# Shaping a minibinder against Cas6

The target is the CRISPR-associated endoribonuclease Cas6 from Bacillaceae.

Target sequence: MIRSQSEEFYQSFFVEREKETKRFSFAPYFPNIQIDGDLIVSESLNLTVTSSNMEMMIYLINGSQQKSEYHYKESIMKFTGMKMIKEKTIVQSQYWFKTLTPILVESKERKPLLFDDANFEEELNIISSKMMKSKYGRPLYQPIKILKHQMKKSVVKENLHQASGDLFFTGNTGRFMVEGDPRDLNIFYLEGIALRSNQGFGCIDVL

Starting binder sequence: MRLFFDVDLRGFKLFDDDDDDSISASALGKIVIGALLLSAINDDDDDDDEEFEEAVEYVIKLFRSRR

The predicted pose of the binder on its target:
Amino acid sequence: MIRSQSEEFYQSFFVEREKETKRFSFAPYFPNIQIDGDLIVSESLNLTVTSSNMEMMIYLINGSQQKSEYHYKESIMKFTGMKMIKEKTIVQSQYWFKTLTPILVESKERKPLLFDDANFEEELNIISSKMMKSKYGRPLYQPIKILKHQMKKSVVKENLHQASGDLFFTGNTGRFMVEGDPRDLNIFYLEGIALRSNQGFGCIDVL
Amino acid sequence: MRLFFDVDLRGFKLFDDDDDDSISASALGKIVIGALLLSAINDDDDDDDEEFEEAVEYVIKLFRSRR
């Protein structure tokens, strides 16, 4: 075989997101993280994956049952468990959500916005309606309204090793109460909310 | 559908300022998803570690090339 299948597979699944709508979200969580100076180490990872793409989710289930251990240089990753999480049924127009990963919203000038910023709700609606149009060919059914929140600023470092240095994402973590169309809220619940929802941000759960 | 995976890690470095091999949480999440998808497609375990290593390098490059 002239070339590895893994590059073609990753290109199909992750790179083509620029040309196709992505309908999933995920949340890594490190239950026993240890900090040693600038080094962060964890011996375990919990990963939540949410999606409306049943083909993808079936592949994930099957893969978790076939091979449990992978080696990367001197590192080892081992799958030790999988469970299906009972979904909440989104039929109301108001819900409290909590973040599993930070919510990212930016202004038109690409400046990060916090839930307390006066233009946050407006920009969230613009971003969310664009994402719905890209994924489903329609805007939001109704505007999103943030009714209450207990959100805090969260800064996430992405170690990208670019010529300009490390990249930092400023987002929002906590709990928030949102009003909107149940169909739109359900999509946020399954696929994430706001920017970079298939890059490990904006993954939420119902309280 | 919502799935929850338990994963044991050994030797993976997160957010190390002076190590080019450090991996962000978001990149690691994609690597885990990619490994599961590769496992679902491949029925030959002999090449899986090499394919996994290439997939990890590709994800790292992808995150480094996007802003």

All structures and changes in binding described here come from computation, not from experiment.

## 1. D16S, V32A and R66L

In the starting binder, loop residue D16 rests on target L39, and V32 in helix 1 meets target L47 and F79. Near the C terminus, R66 forms a salt bridge with target E18.

Following these substitutions, the complex shows improved predicted binding, and this mutant becomes the current lead. S16 only grazes the target, A32 sits against target M77 and F79, and L66 meets target F14 and T21. Binder F5 also gains contact with target L47 and F79. Better nonpolar packing may be responsible, but no substitution can be credited alone.

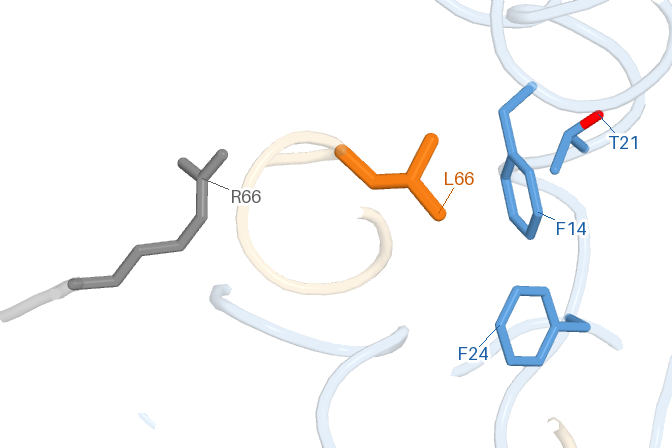
R66L near target F14, T21 and F24, with the old binder laid onto the new pose, the old side chain gray, the new one orange and target residues blue. Here and below, any dashes link polar atoms that lie close in one sampled model; the text counts only contacts that most of the models share.

## 2. F4S and G29K

F4, on the binder's strand, lies against target N46, K83 and I85. G29 in helix 1 just brushes target F26 and L47.

For binding, the pair is predicted to be very harmful, and it is dropped. S4 hydrogen-bonds to target N46 but no longer packs against K83, while K29 contacts target P28 and forms a salt bridge with E158. These new bonds may not repay losing a ring or fitting a long side chain where glycine sat.

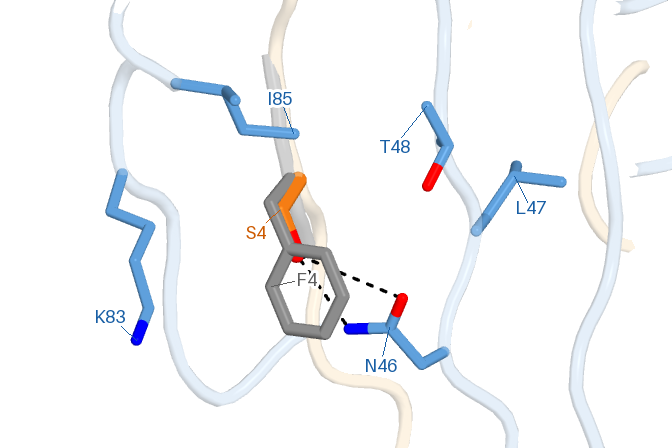
F4S beside target N46, K83 and I85.

## 3. F4Y and F63Y

Binder F4 again starts against target N46, K83 and I85, while F63 in helix 2 touches target F14 and F24.

This mutant's predicted affinity is higher than the current lead's, so both substitutions are kept. Y4 retains the ring's contacts and adds a hydrogen bond to target N46. Y63 lies against target E158 and Q199, bonding to the latter's backbone. Either hydroxyl could help. Since serine at position 4 also bonds to target N46, keeping the ring may matter.

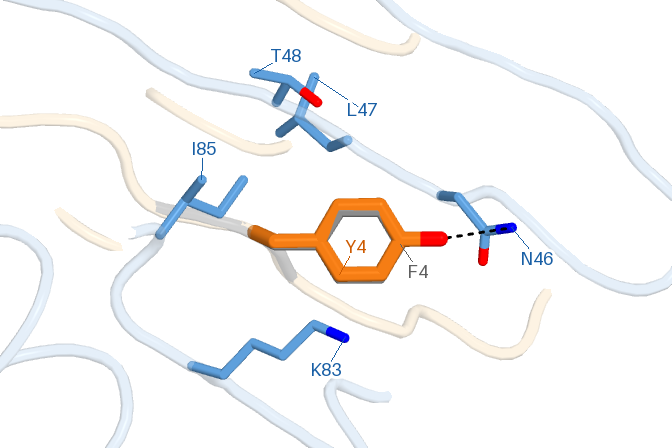
F4Y beside target N46, K83 and I85.

## 4. D6F, S22I and I31Y

Binder D6 pairs its backbone with target T80 and G81. Loop residue S22 touches target L160, and I31 in helix 1 rests on target M77.

Relative to the current lead, these substitutions make the modelled interaction much weaker, and none is kept. F6 preserves the backbone pairing and reaches target K83, I22 shifts to target N159, and Y31 scarcely meets target M77. Poorer packing at that methionine is one possible cause.

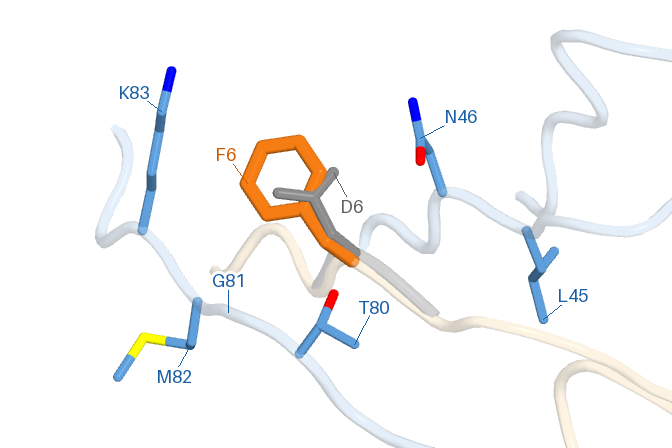
D6F with target T80, G81 and K83.

## 5. G29L and R64T

Binder G29 lightly touches target F26, P28 and L47. The backbone of R64, in helix 2, hydrogen-bonds to target N159.

If the binder acquires both substitutions, the complex is expected to be far less stable, so the lead stands. L29 contacts target F26, P28, L45 and L47, while T64 loses the hydrogen bond. Leucine suits these nonpolar neighbours chemically, yet like lysine it may need more room than the site offers. Neither is tested alone.

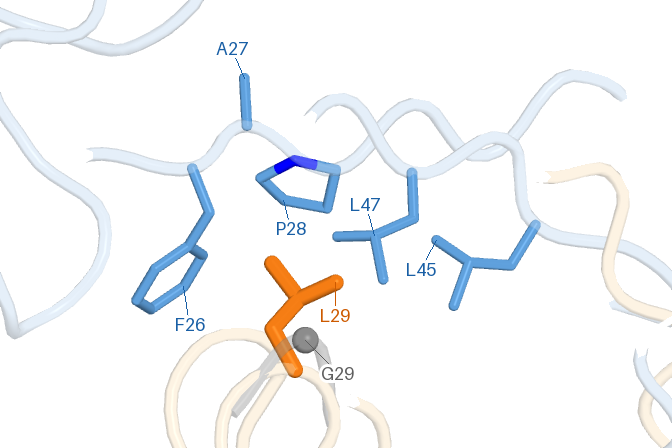
G29L among target F26, P28, L45 and L47.

## 6. I31N and A40S

Both positions belong to the binder's helix 1, where I31 contacts target M77 and A40 contacts target Y59.

In the prediction, this mutant looks like a large step backward, and it is set aside. N31 touches target Y72 instead of M77. S40 bonds to the backbone of target Y59 and also meets N62. As with tyrosine, asparagine at position 31 gives up the methionine packing, which suggests that isoleucine's shape and nonpolar surface are useful.

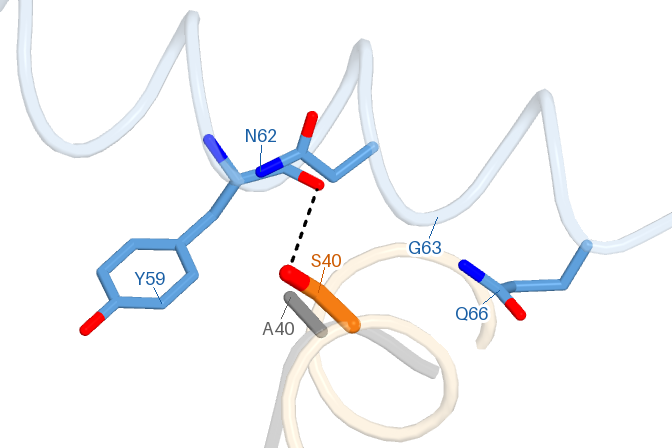
A40S near target Y59, N62 and G63.

## 7. D6H, F12Q and F15I

Binder D6 pairs with target T80 and G81. In the following loop, F12 nestles among target Y72, S75, I76 and M77, and F15 touches target I40, K157 and L160.

Following these substitutions, the complex shows severely impaired binding in the model, and the lead is unchanged. H6 adds a hydrogen bond to target N46, but Q12 keeps only target S75, and I15 touches only target I40, without its former backbone bond. Removing the ring at position 12 plausibly costs the loop an anchor.

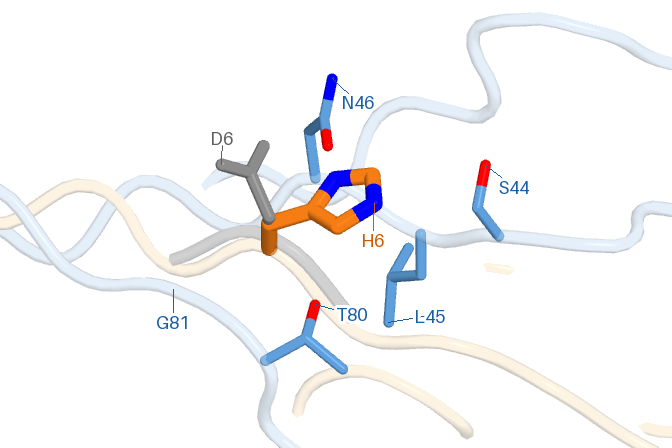
D6H with target N46, T80 and G81.

## 8. S24H and L36I

Binder S24, just before helix 1, hydrogen-bonds to target E158. Within that helix, L36 fits against target L60, S64 and F79.

For binding, this pair is predicted to be harmful, and it is not retained. H24 still touches target E158 but loses the bond. I36 keeps leucine's partners and adds target G63. The missing bond may explain the decline, as may isoleucine's β-branching, which generally suits helices less well.

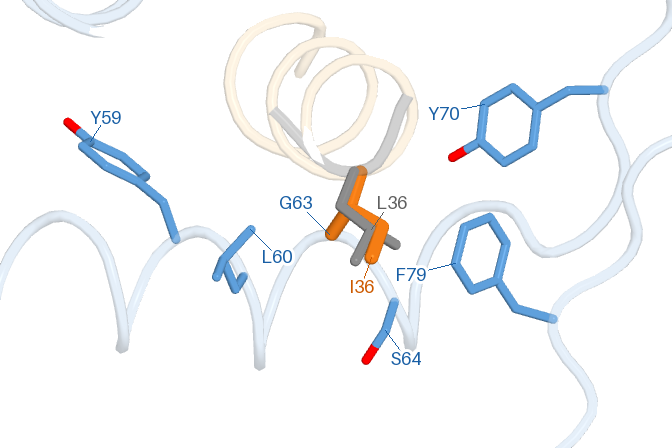
L36I among target L60, G63, S64 and F79.

## 9. F15V and S39G

Binder F15 pairs its backbone with target I40 and contacts I40, K157 and L160. Near the end of helix 1, binder S39 bonds to the backbone of target G63 and K67.

This mutant's computed affinity is higher than the current lead's, and it takes over. V15 lets go of target K157 and L160 but, unlike the earlier isoleucine, keeps the backbone bond to I40. The backbone of G39 bonds to target Q66 and Y70. Glycine may let the helix end settle more comfortably, although the two effects cannot be separated.

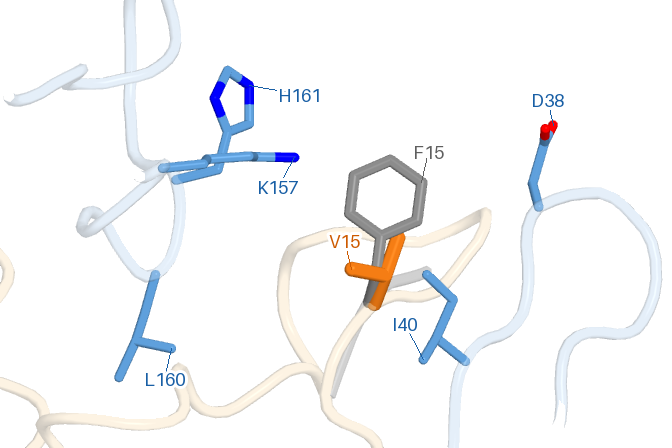
F15V near target I40, K157 and L160.

## 10. K30R and D43G

K30 in the binder's helix 1 touches target F13, forms a salt bridge with E16 and bonds to the backbone of N198. Binder loop residue D43 has no lasting target contact.

Relative to the current lead, the pair makes the predicted interaction neither clearly stronger nor weaker, so the lead stays. R30 bonds to the backbone of target F14 and N198 and lies against F14 and F26, while G43 skims target Q66 and K67. Arginine seems to exchange one set of contacts for a comparable one.

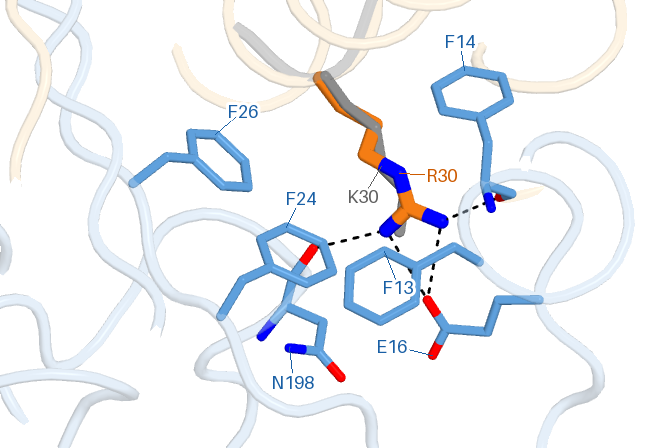
K30R among target F13, F14, E16, F26 and N198.

## 11. A35L and D48R

Binder A35 in helix 1 sits against target Y70 and F79, with a backbone hydrogen bond to Y70. D48 in helix 2 forms a salt bridge with target K67.

Assuming the binder acquires both, the complex is expected to be much less stable, and neither is kept. L35 touches the same rings but loses the bond. R48 gives up the salt bridge and hydrogen-bonds to target Q66 and S68. Crowding, charge reversal near a lysine, or both could be responsible.

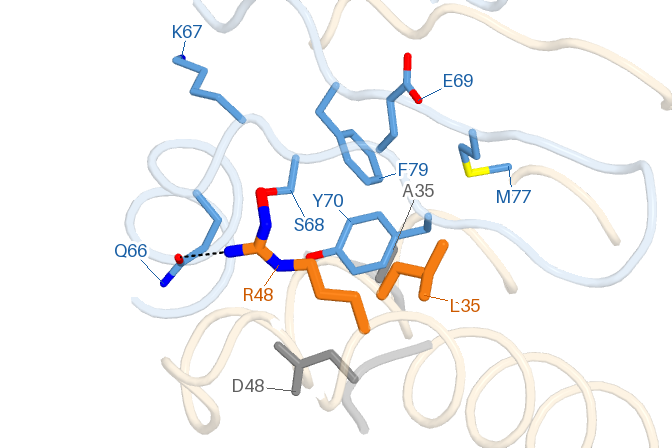
A35L and D48R with target Q66, K67, S68, Y70 and F79.

## 12. I41E and A55I

Binder I41, just past helix 1, touches target E7 and Y10. A55 in helix 2 touches target F14.

As modelled, this mutant looks like a major setback, and it is discarded. E41 makes no persistent contact, and I55 meets target Y10 instead of F14. Glutamate may be repelled by target E7, while the larger residue at position 55 may shift helix 2.

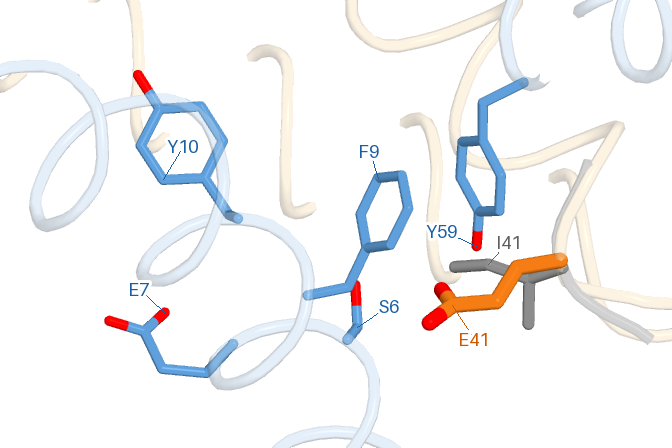
I41E near target E7, F9 and Y10.

## 13. Y58K and L62Y

In the binder's helix 2, Y58 contacts target F14 and V15 and bonds to the F14 backbone. Binder L62 has no regular partner on the target.

Following these substitutions, the complex shows essentially unchanged predicted binding, and the lead remains. K58 keeps both neighbours and trades the hydrogen bond for a salt bridge with target E18. Y62 bonds to target Q199. Losses elsewhere, including binder K30's bond to target N198, may offset these gains.

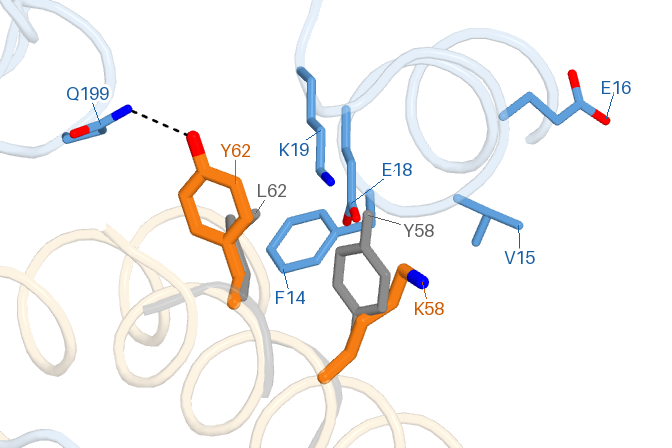
Y58K and L62Y with target F14, V15, E18 and Q199.

## 14. R10D and A25S

R10 ends the binder's strand, meeting target I76 through both backbone pairing and packing. A25 begins helix 1 against target F30.

For binding, the pair is computed to be strongly harmful, and it is dropped. D10 keeps only the backbone bond, while S25 still touches target F30. Aspartate is short and a poor strand former, and serine puts a polar group beside an aromatic ring, so either could contribute.

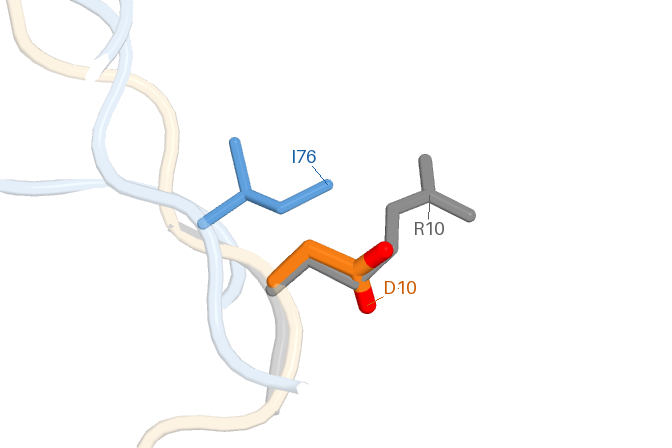
R10D beside target I76.

## 15. V56F and V59A

Along the binder's helix 2, V56 touches target Y72 and V59 touches target F14.

This mutant's predicted affinity is far lower than that of the current lead, which stays in place. F56 still meets target Y72 without gaining a partner, and A59 falls out of contact. Extra bulk at one site and too little at the other may unsettle the helix.

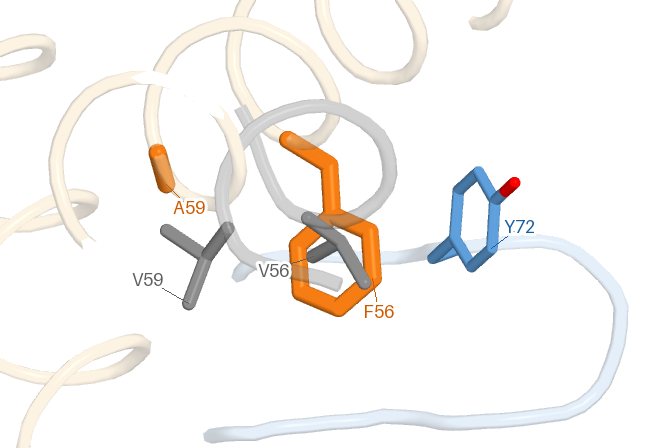
V56F and V59A with target Y72, the old binder laid onto the new pose.

## 16. R10K, D17P and A25F

Binder R10 contacts target I76, loop residue D17 lies near the like-charged target D38, and A25 touches target F30.

Relative to the current lead, these substitutions leave the modelled interaction about as strong, and they are not adopted. K10 preserves arginine's contacts, P17 meets target D38 without the repulsion, and F25 adds target I33. Unlike mutant 14, this one keeps position 10 long and position 25 nonpolar, which may be why it is tolerated. The contacts do not explain the lack of gain.

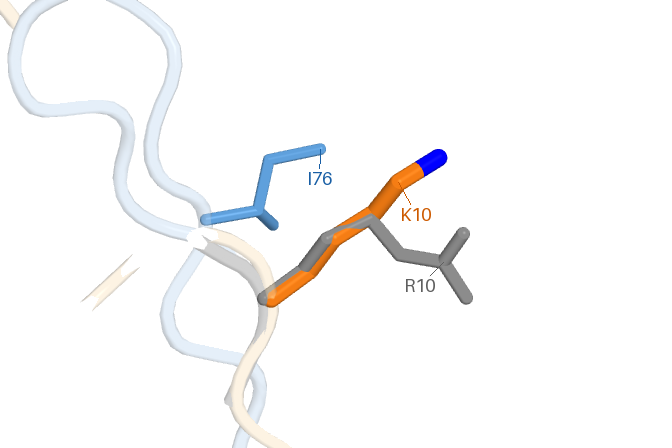
R10K beside target I76.

## 17. K30R, L37M and I41E

Binder K30 engages target F13, E16 and N198. L37, also in helix 1, sits among target F9, Y10, F13 and L60, and binder I41 touches target E7 and Y10.

Should the binder acquire all three, the complex is expected to be less stable, so the lead holds. R30 now forms a salt bridge with target E158, M37 contacts target F9, F14, Y59 and L60, and E41 again disengages. Because K30R appears tolerated in mutant 10, suspicion falls on I41E, although L37M may contribute.

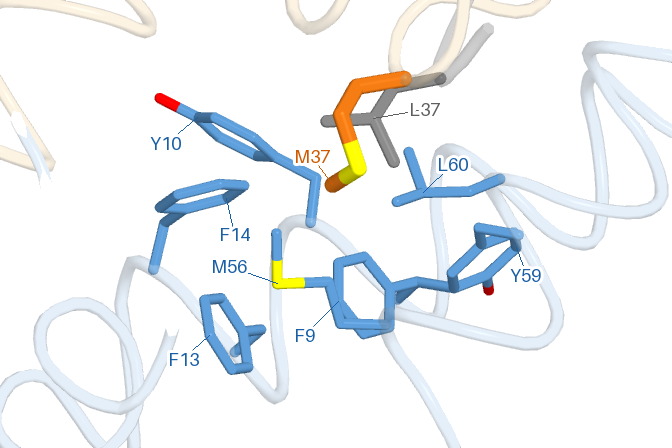
L37M among target F9, Y10, F13, F14, Y59 and L60.

## The resulting design

Mutant 9 is the best overall, with predicted binding far better than the starting binder's. It carries F4Y, F15V, D16S, V32A, S39G, F63Y and R66L.

Final binder sequence: MRLYFDVDLRGFKLVSDDDDDSISASALGKIAIGALLLGAINDDDDDDDEEFEEAVEYVIKLYRSLR

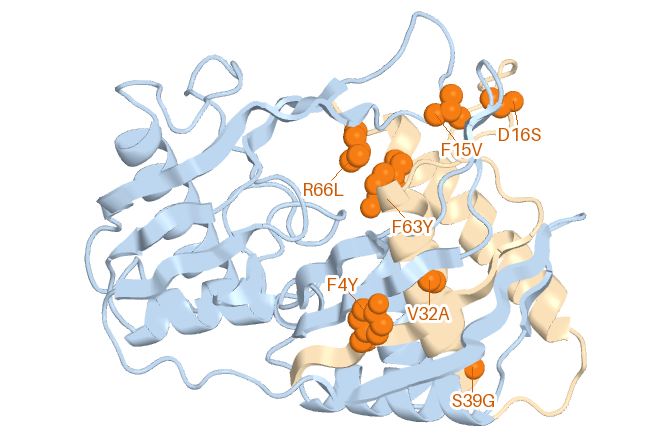
The final complex, with the target pale blue, the binder pale orange and side chains that differ from the start as orange spheres.

## What this target wants from a binder

The predictions favor a binder strand, residues 1 to 10, whose backbone pairs with target stretches E43 to S51 and I76 to I85. Nonpolar L3, F5, V7 and L9 pack along it, with an aromatic residue favored at position 4 and a long, basic one at 10. In the next loop, the favored designs keep an aromatic F12 and a hydrogen-bonding S24, while valine suffices at 15.

In helix 1, the predictions favor small residues at 29, 32, 35, 39 and 40, alongside larger hydrophobic ones at 31, 33, 36 and 37 that cover target F13, L60, M77 and F79. Beyond it, they favor a nonpolar residue at 41, an acid at 48 facing target K67, valines at 56 and 59, tyrosine at 63 and leucine at 66.

Since every mutant combines substitutions, these preferences remain inferences. The predictions argue against bulk at binder positions 29 and 35, polar replacements at 12, 31 and 41, and charge reversal at 10 and 48. They favor adding hydrogen bonds while preserving the nonpolar packing along the strand and helix 1.